# Side-chain recognition in a nanobody complex with a Novosphingobium MPN domain-containing protein

Target, an MPN domain-containing protein from Novosphingobium: MAAFGSIGSVLGAPPSALARVLDDPDLIDRLGVARAAVMEGLSEQVQRIRFDLTDFSLQQWVVGLFKGLRRERIHLALLDADRRLIFDEPLAEGSLDRVAGNLRKLVGRAIGLDAGAVVLMHNHPSGDVRPSSEDIAATRRISFLLANIDLALEDHLVVADNAIFSMRQANML

Starting binder, a nanobody: QVQLQESGGGLVQPGGSLRLSCAASGSTISDYYLGWYRQPPGKQREWVATINTRGSTHYADSVKGRFAISRDNAKNTVYLQMNDLKPEDTAVYYCNAYWGINQSWGQGTQVTVSS

Backbone model:
Amino acid sequence: MAAFGSIGSVLGAPPSALARVLDDPDLIDRLGVARAAVMEGLSEQVQRIRFDLTDFSLQQWVVGLFKGLRRERIHLALLDADRRLIFDEPLAEGSLDRVAGNLRKLVGRAIGLDAGAVVLMHNHPSGDVRPSSEDIAATRRISFLLANIDLALEDHLVVADNAIFSMRQANML
Amino acid sequence: QVQLQESGGGLVQPGGSLRLSCAASGSTISDYYLGWYRQPPGKQREWVATINTRGSTHYADSVKGRFAISRDNAKNTVYLQMNDLKPEDTAVYYCNAYWGINQSWGQGTQVTVSS
């Protein structure tokens, strides 16, 4: 517990990080199960709510998606015509340029679920919550391409530690 | 919930140093992403430095190598050590505490670097 500083940090740590401070594989496995249960409960709380970043449960869910990750991961969320969250999944690992270069999976999900808008999220393991110039450029390319098929990019969120940066709120979309 | 109060600003000659402090109350800062911003005269507020919950730091290019952010969770305080100050560092300096999308701001402390 001291090496991680809180229960939330312990629950978010990958098994390999826990193994460096805990000599109990069964405890590490039980912590993984507990993390999955917490994330499932948060996911249930945010399903079908209107996408509103001032909602604390939504913020907790977004932060939780990336807790403990040591690599960049891009996560997709889809909204219906009323801006309610209807679907989410991991979309890609690595750079946002991979998503910008091949939108087939994103578009297929959005059309299949009759989504009206898309939210992209990714983390910065570096701890810097600010988007890079490459993140901004790739996001604008994705927004442009989605608009050509009548899909809105509602927002792109960058997560670092417990902070969330909204590109929409920063006028970068 | 967290309230922030800056101190340590003042008038200093070019090449001088100042240490800004930001005391937090109402909540502990241990889970917060912390930072310093500044607003030069007649300009918009700009980012200066951040420090995450694990102590990792990041700096604006204009202050790298001259400024150092640190945190003391036991004293509930964040610091900005400013060395080799230049006239362009003249600004009101604000500390910031960040969780989720929520940012708390202090009242600001004036730093003036005059030649």
């Amino acid at each position: 517990m001291a090496a991680f500083g809180s229960i939330g940090s312990v629950l978010g740590a990958p098994p390999s990080a826990l193994a460096r401070v805990l000599d109990d594989p069964d405890l590490i496995d039980r912590l993984g199960v507990a993390r999955a249960a917490v994330m499932e409960g948060l996911s249930e709380q945010v399903q079908r709510i209107r996408f509103d970043l001032t909602d604390f449960s939504l913020q907790q869910w977004v932060v939780g998606l990336f807790k403990g990750l040591r690599r960049e991961r891009i996560h997709l969320a889809l909204l219906d015509a009323d801006r309610r969250l209807i679907f989410d999944e991991p979309l890609a690992e690595g750079s946002l340029d991979r998503v910008a270069g091949n939108l087939r999976k994103l578009v297929g999900r959005a059309i299949g679920l009759d989504a009206g808008a898309v939210v992209l999220m990714h983390n910065h393991p570096s701890g810097d919550v600010r988007p890079s110039s490459e993140d901004i450029a790739a996001t604008r390319r994705i927004s442009f391409l989605l608009a050509n098929i009548d899909l809105a990019l509602e927002d792109h969120l960058v997560v670092a530690d417990n902070a969330i940066f909204s590109m929409r709120q920063a006028n970068m979309l | 919930q967290v309230q922030l109060q800056e101190s340590g600003g003042g008038l200093v000659q070019p090449g001088g140093s100042l240490r800004l402090s930001c005391a937090a109350s109402g909540s502990t800062i241990s889970d917060y992403y912390l930072g310093w911003y500044r607003q030069p005269p007649g300009k918009q507020r700009e980012w200066v430095a951040t420090i995450n919950t694990r102590g990792s730091t990041h700096y604006a290019d204009s202050v790298k190598g001259r400024f150092a952010i640190s945190r003391d969770n036991a004293k509930n305080t964040v610091y900005l050590q400013m060395n080799d100050l230049k006239p362009e560092d003249t600004a009101v300096y604000y500390c910031n505490a960040y969780w989720g999308i929520n940012q708390s701001w202090g009242q600001g402390t004036q730093v003036t670097v005059s030649s």

The site comprised a target loop (P125–R130), a turn with flanking strands (A160–I164), and a neighboring, partly helical patch (L53–Q60). The nanobody, numbered sequentially, approached mainly through its three binding loops, CDR1, CDR2 and CDR3. All structures and effects came from comparing computed interfaces, and none was measured. Edited residues belong to the binder, and their contact partners to the target.

## 1. G100K

In CDR3, G100 made backbone-to-backbone hydrogen bonds with N162 and I164. Lysine there was predicted to be very harmful. No reliable binding geometry emerged, perhaps because a long, charged side chain fitted poorly beside this paired backbone.

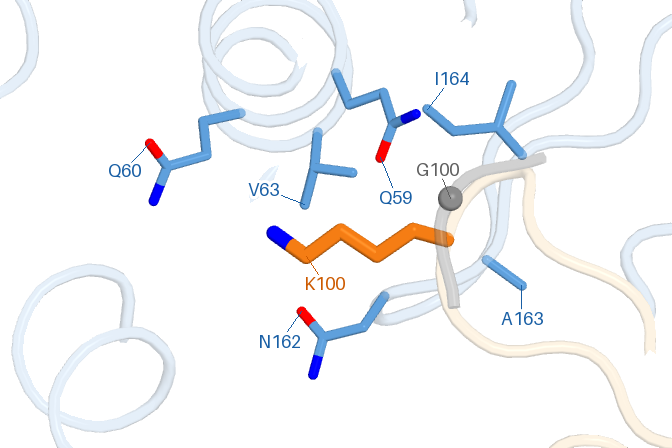
G100K near target N162 and I164, with the old side chain gray, the new one orange and target residues blue. In every panel, a dashed line is a polar contact in that particular model; only those that persist from model to model count as bonds in the text.

## 2. D31G, Y33W, G100K

G100K was combined with two CDR1 edits. The backbone of D31 had hydrogen-bonded to N162, while Y33 had bonded to the G127 and V129 backbones and rested against V129 and A163. The candidate badly underperformed in silico. Its placement was uncertain, as with G100K alone, leaving the CDR1 effects unknown.

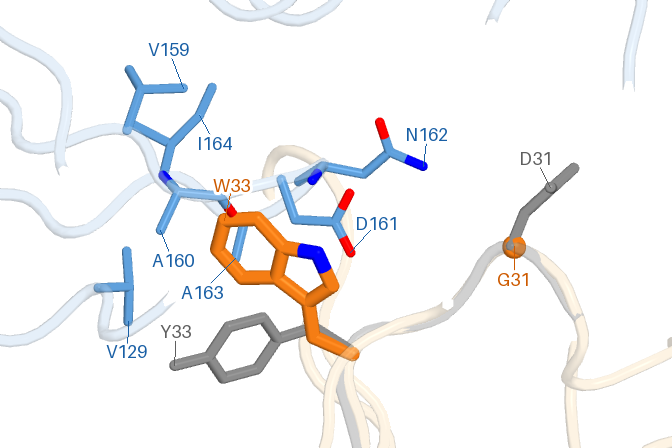
Y33W and D31G, laid onto the earlier pose, near target V129, N162 and A163.

## 3. G100L

Leucine replaced the glycine paired with N162 and I164. This edit was predicted to impair binding. L100 kept the backbone bonds and reached F56 and Q59, but the nanobody shifted: Y33 traded V129 for A160 and D161, and framework W47 traded R130 for D128. That rearrangement may have cost more than the added packing returned.

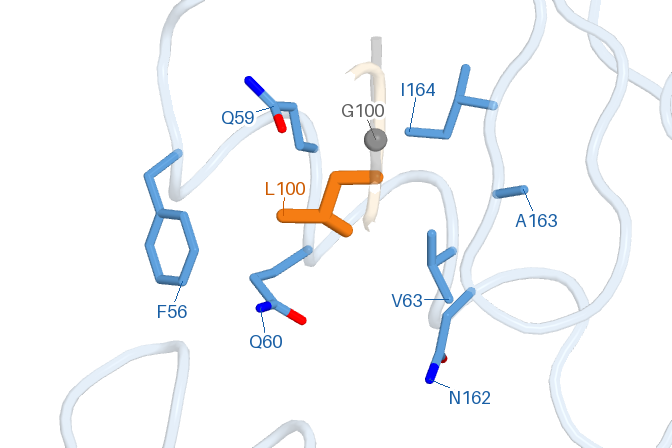
G100L beside target F56, Q59, N162 and I164.

## 4. W99Y, G100L, Q103E

G100L was joined by two CDR3 edits, at W99, which lay against F56, Q60 and N162, and Q103, which had no lasting contact. The combination was predicted to stabilize the complex and became the current lead.

Y99 retained only N162, while L100 met F56 and Q59. E103 formed a salt bridge with R130, and framework Y37 hydrogen-bonded to D128. Since leucine alone had lost, its companions probably made the difference, through charge pairing, room freed by the smaller ring, or both.

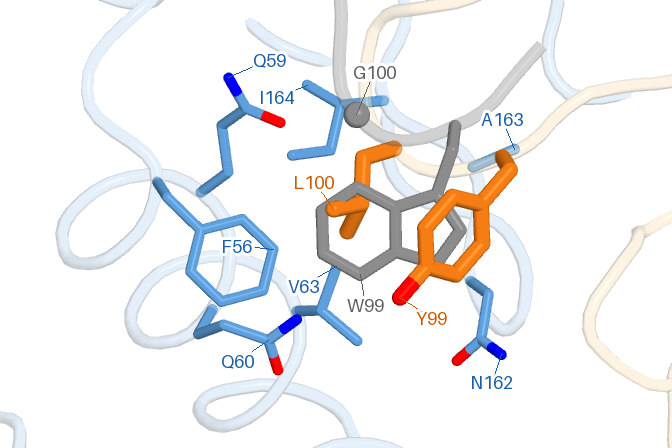
G100L and W99Y near target F56, Q59, Q60 and N162.

## 5. S30L, T50I, L100T

S30 in CDR1 had no regular partner, T50 in CDR2 hydrogen-bonded to the G127 backbone, and L100 leaned on F56 and Q59. The candidate was a far poorer predicted binder, with no dependable pose. Isoleucine lacks threonine's hydroxyl, and threonine lacks leucine's reach; either could have mattered.

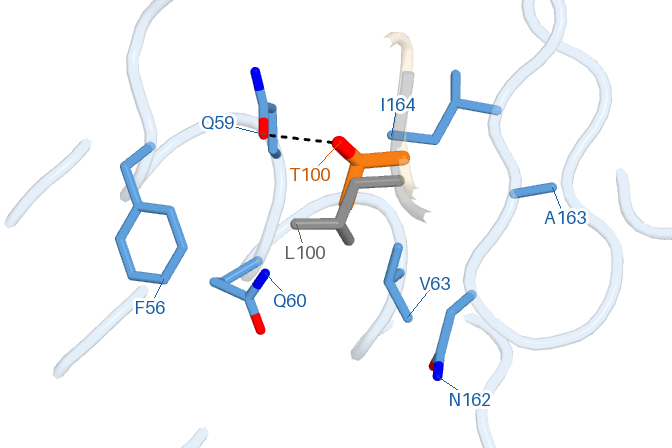
L100T near target F56 and Q59.

## 6. N52Y, L100N, I101F

N52 in CDR2 touched D161, L100 covered F56, and neighboring I101 nestled among L53, T54, Q59 and I164. Together the edits were predicted to destabilize the complex severely. The model could not place the binder with confidence. Two new rings may have crowded the interface, while asparagine removed a hydrophobic contact.

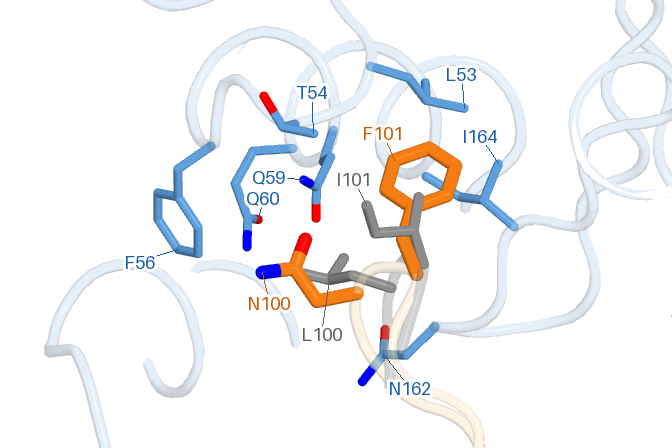
I101F and L100N, laid onto the earlier pose, near target L53, F56, Q59 and I164.

## 7. H58A

H58 in CDR2 hydrogen-bonded to the P125 backbone and lay along S126 and G127. Alanine alone was predicted to impair binding greatly. It merely grazed S126 and G127, suggesting that this loop needed a side chain long and polar enough to reach its exposed backbone.

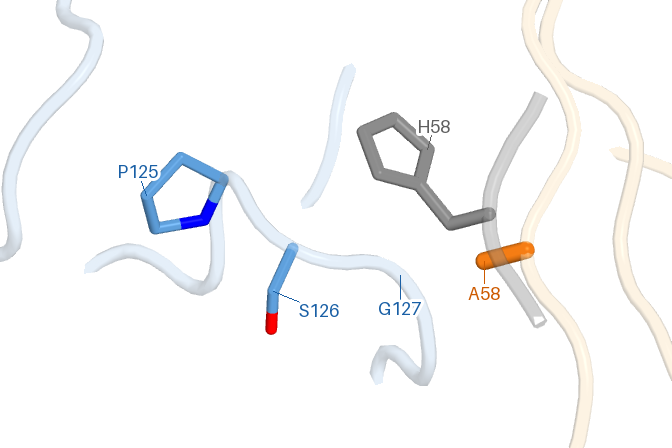
H58A beside target P125, S126 and G127.

## 8. T28I, Y99W, E103Q

T28 in CDR1 had no persistent contact, Y99 touched N162, and E103 paired with R130. These edits were predicted to be strongly harmful, and the pose became uncertain. Restoring tryptophan and glutamine undid both companions of L100, supporting their joint value, although T28I clouded the comparison.

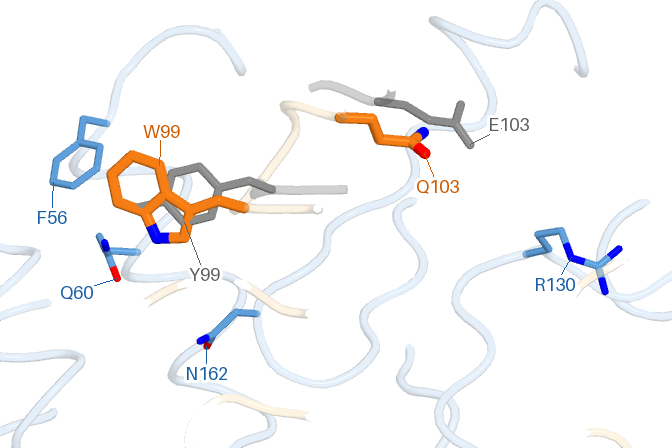
Y99W and E103Q near target F56, N162 and R130.

## 9. R54K, Y98E, L100Q

R54 in CDR2 only brushed A13 and A17. Y98 in CDR3 contacted V129, A163 and I164, bonding to the I164 backbone, and L100 met F56 and Q59. The candidate underperformed heavily in silico, without a trustworthy pose. Placing charged and polar groups against largely nonpolar surfaces was a plausible cause.

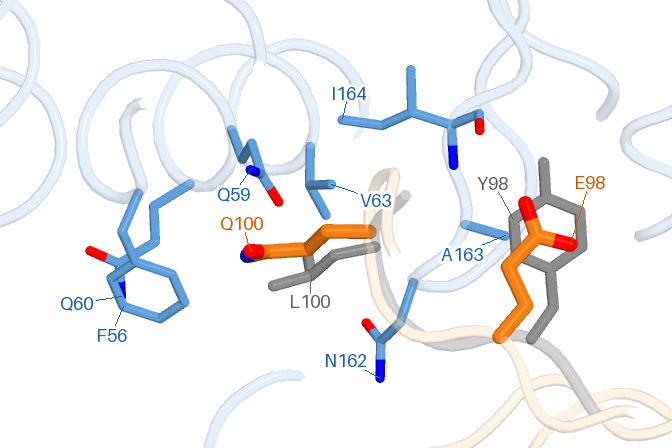
L100Q and Y98E near target F56, A163 and I164.

## 10. Y33L

Y33 now hydrogen-bonded to the G127 backbone and rested on A160, D161 and A163. Leucine was predicted to improve binding and was carried into the current lead. It contacted the same residues without the hydrogen bond. T50 gained a bond to the S126 backbone and R54 reached S9, while W47 left G127. A compact hydrophobic group probably let the surfaces settle together better.

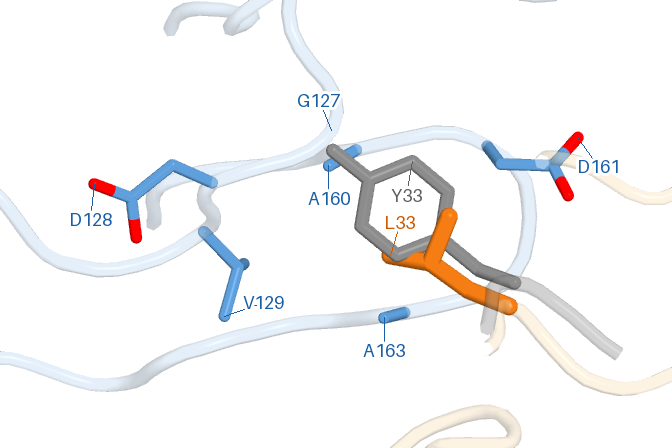
Y33L among target G127, A160, D161 and A163.

## 11. D31N, S56R, Y98A

D31 bonded to N162 through its backbone, S56 in CDR2 had no steady partner, and Y98 lay against V129, A163 and I164. The set was predicted to be harmless but no better, so the current lead stood.

N31 kept the backbone bond, A98 scarcely reached A163, and R56 approached the like charges of R20 and R70. The I101 backbone gained a bond to Q59. The ring at 98 appeared dispensable, though opposing effects could have canceled.

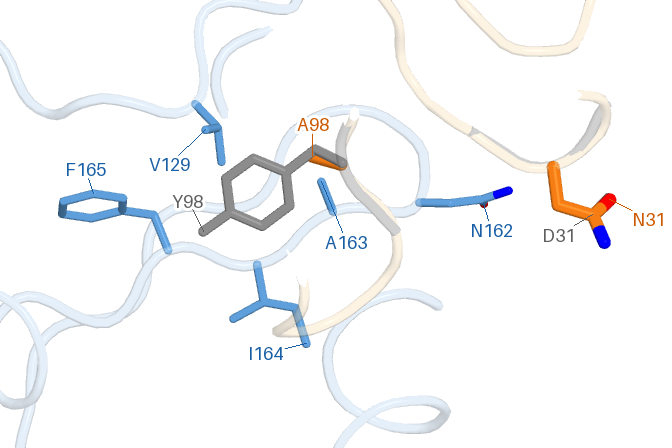
Y98A and D31N near target V129, N162 and A163.

## 12. L33V, Y99F, L100Q

L33 spanned G127, A160, D161 and A163; Y99 touched N162; and L100 met F56 and Q59. A much poorer predicted binder resulted. F99 and Q100 preserved their predecessors' contacts, but V33 reached only D161 and N162, and T50 lost its S126 bond. Valine may have been too short, or glutamine too polar beside F56.

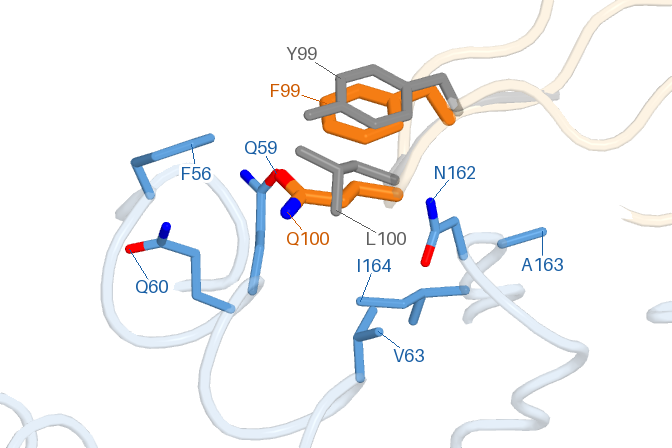
L100Q and Y99F near target F56, Q59 and N162.

## 13. N52A, L100G, E103R

N52 had rested on D161, L100 on F56 and Q59, and E103 had paired with R130. The edits were predicted to destabilize the complex sharply, leaving no credible arrangement. Alanine and glycine offered less packing surface, and R103 would be expected to repel R130.

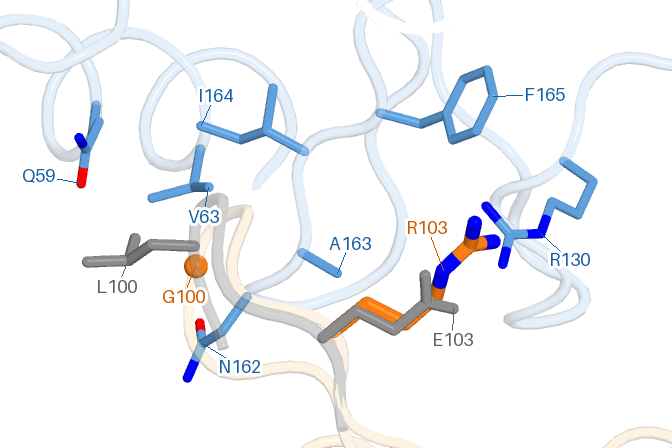
L100G and E103R, laid onto the earlier pose, near target Q59, I164 and R130.

## 14. D31S, L33I, E103D

These edits affected D31, bonded to N162; L33, bridging G127 and the A160–A163 turn; and E103, the partner of R130. Though chemically modest, they were predicted to be very harmful. S31 kept the backbone bond, but I33 held only A160 and A163, and D103 lost the salt bridge. Branching and length apparently mattered even with hydrophobicity and charge preserved at those two positions.

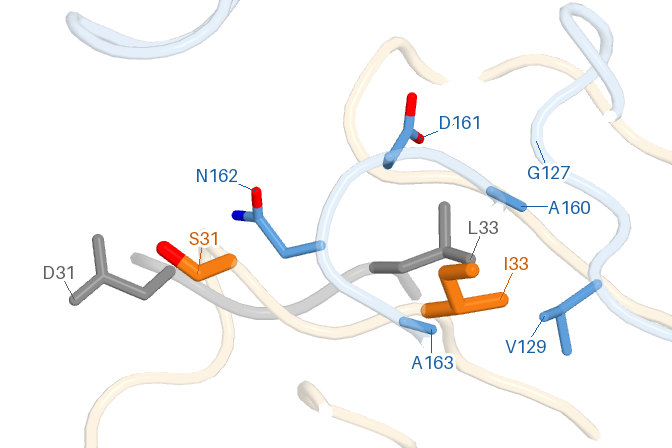
L33I and D31S near target G127, A160, N162 and A163.

## 15. T53S, R54S, Y98A

In CDR2, T53 touched and hydrogen-bonded to D161, and R54 bonded to S9; Y98 still covered V129, A163 and I164. The candidate outperformed the current lead in silico and replaced it.

S53 hydrogen-bonded to S9, D161 and N162, while S54 and A98 contributed little contact. The I101 backbone again bonded to Q59. Serine may have fitted this polar niche more closely, but no edit was tested alone.

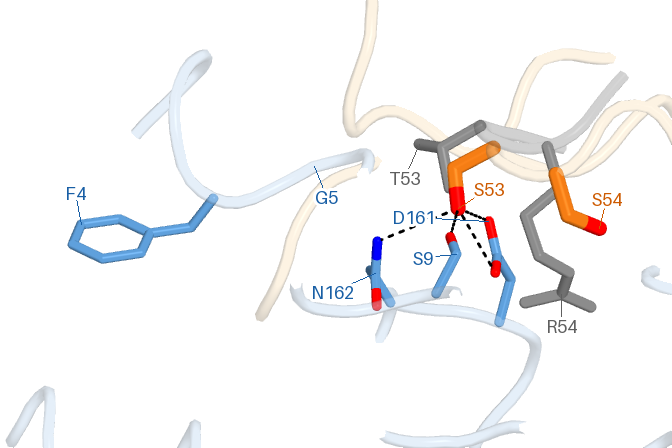
T53S and R54S near target S9, D161 and N162.

## 16. D31H, Y99T, L100A

D31 and Y99 both engaged N162, and L100 lay against F56 and Q59. Replacing them was predicted to impair binding severely. No convincing pose remained, possibly because two smaller CDR3 side chains left the interface underfilled.

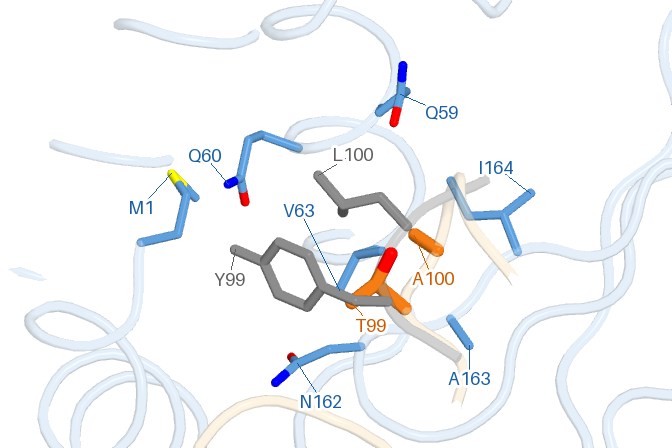
L100A and Y99T, laid onto the earlier pose, near target Q59, N162 and I164.

## 17. Y32K, H58S, Y99I

Y32 in CDR1 skimmed D161, H58 bonded to the P125 and S126 backbones, and Y99 touched N162. This candidate underperformed by a wide margin in silico. K32 stayed peripheral, and I99 made only glancing contact with N162 and A163. S58 touched S126 without the hydrogen bonds, and T50 lost its bond too. As with alanine, a short residue at 58 probably loosened this loop.

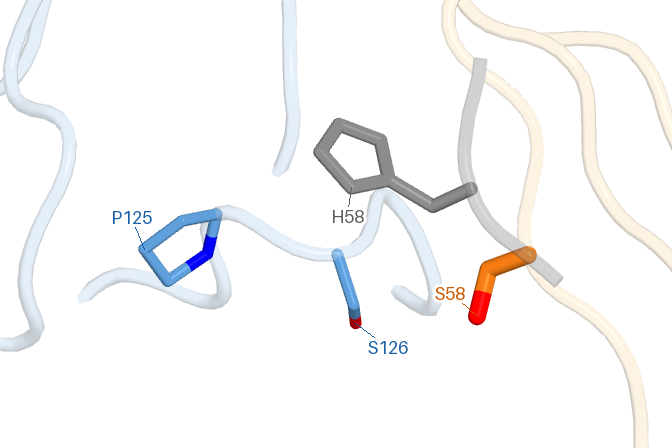
H58S beside target P125 and S126.

## 18. D31A, L33Y, L100V

D31 bonded to N162, L33 bridged G127 and the turn, and L100 met F56 and Q59. The edits were predicted to be highly harmful, and the binder's position was unresolved. Tyrosine reversed an earlier gain, and valine may have fallen short of F56.

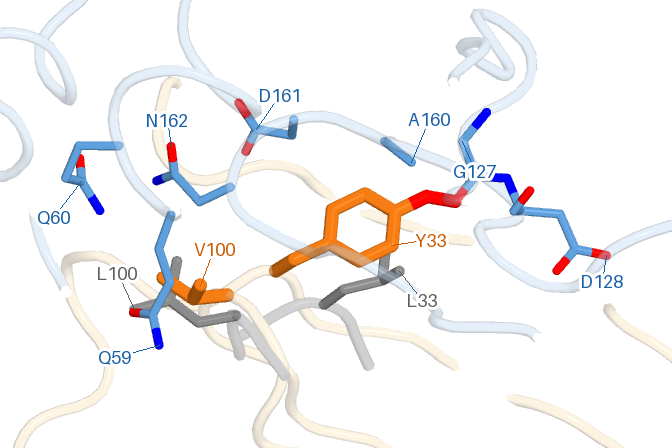
L100V and L33Y near target Q59, G127, A160 and D161.

## What the target favored

Candidate 15 was the best overall and a far better predicted binder than the start. It carried Y33L, T53S, R54S, Y98A, W99Y, G100L and Q103E, and its interface was modelled with confidence.

Final sequence: QVQLQESGGGLVQPGGSLRLSCAASGSTISDYLLGWYRQPPGKQREWVATINSSGSTHYADSVKGRFAISRDNAKNTVYLQMNDLKPEDTAVYYCNAAYLINESWGQGTQVTVSS

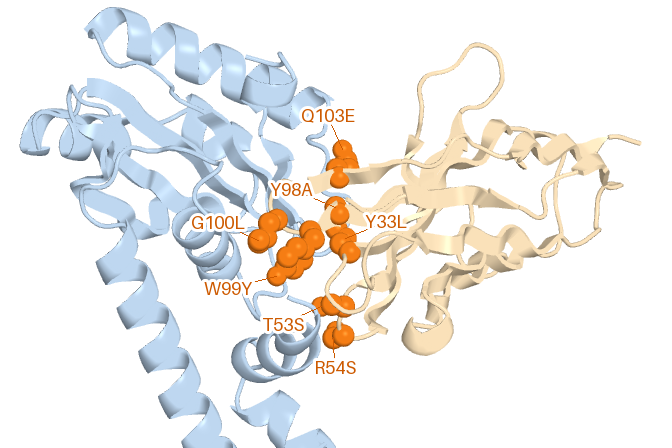
The final complex, with the target pale blue, the binder pale orange and changed side chains as orange spheres.

The predictions favored leucine at binder position 33, between target G127 and A160–A163, and histidine at 58, bonding to the P125–S126 backbone alongside T50. Single edits supported both choices. Combined edits favored serine at 53, among S9, D161 and N162, and glutamate at 103, long enough to reach R130. In CDR3, L100 paired its backbone with N162 and I164 and covered F56, but was favored only when accompanied by Y99 and E103. I101 supplied hydrophobic contact with L53 and I164, while large side chains at 54 and 98 appeared unnecessary.

The predictions disfavored lysine at 100, alanine at 58 and tyrosine at 33. With less certainty, because other edits came along, they also argued against valine or isoleucine at 33, small or polar replacements for L100, and shortening, neutralizing or reversing the charged side chain at 103.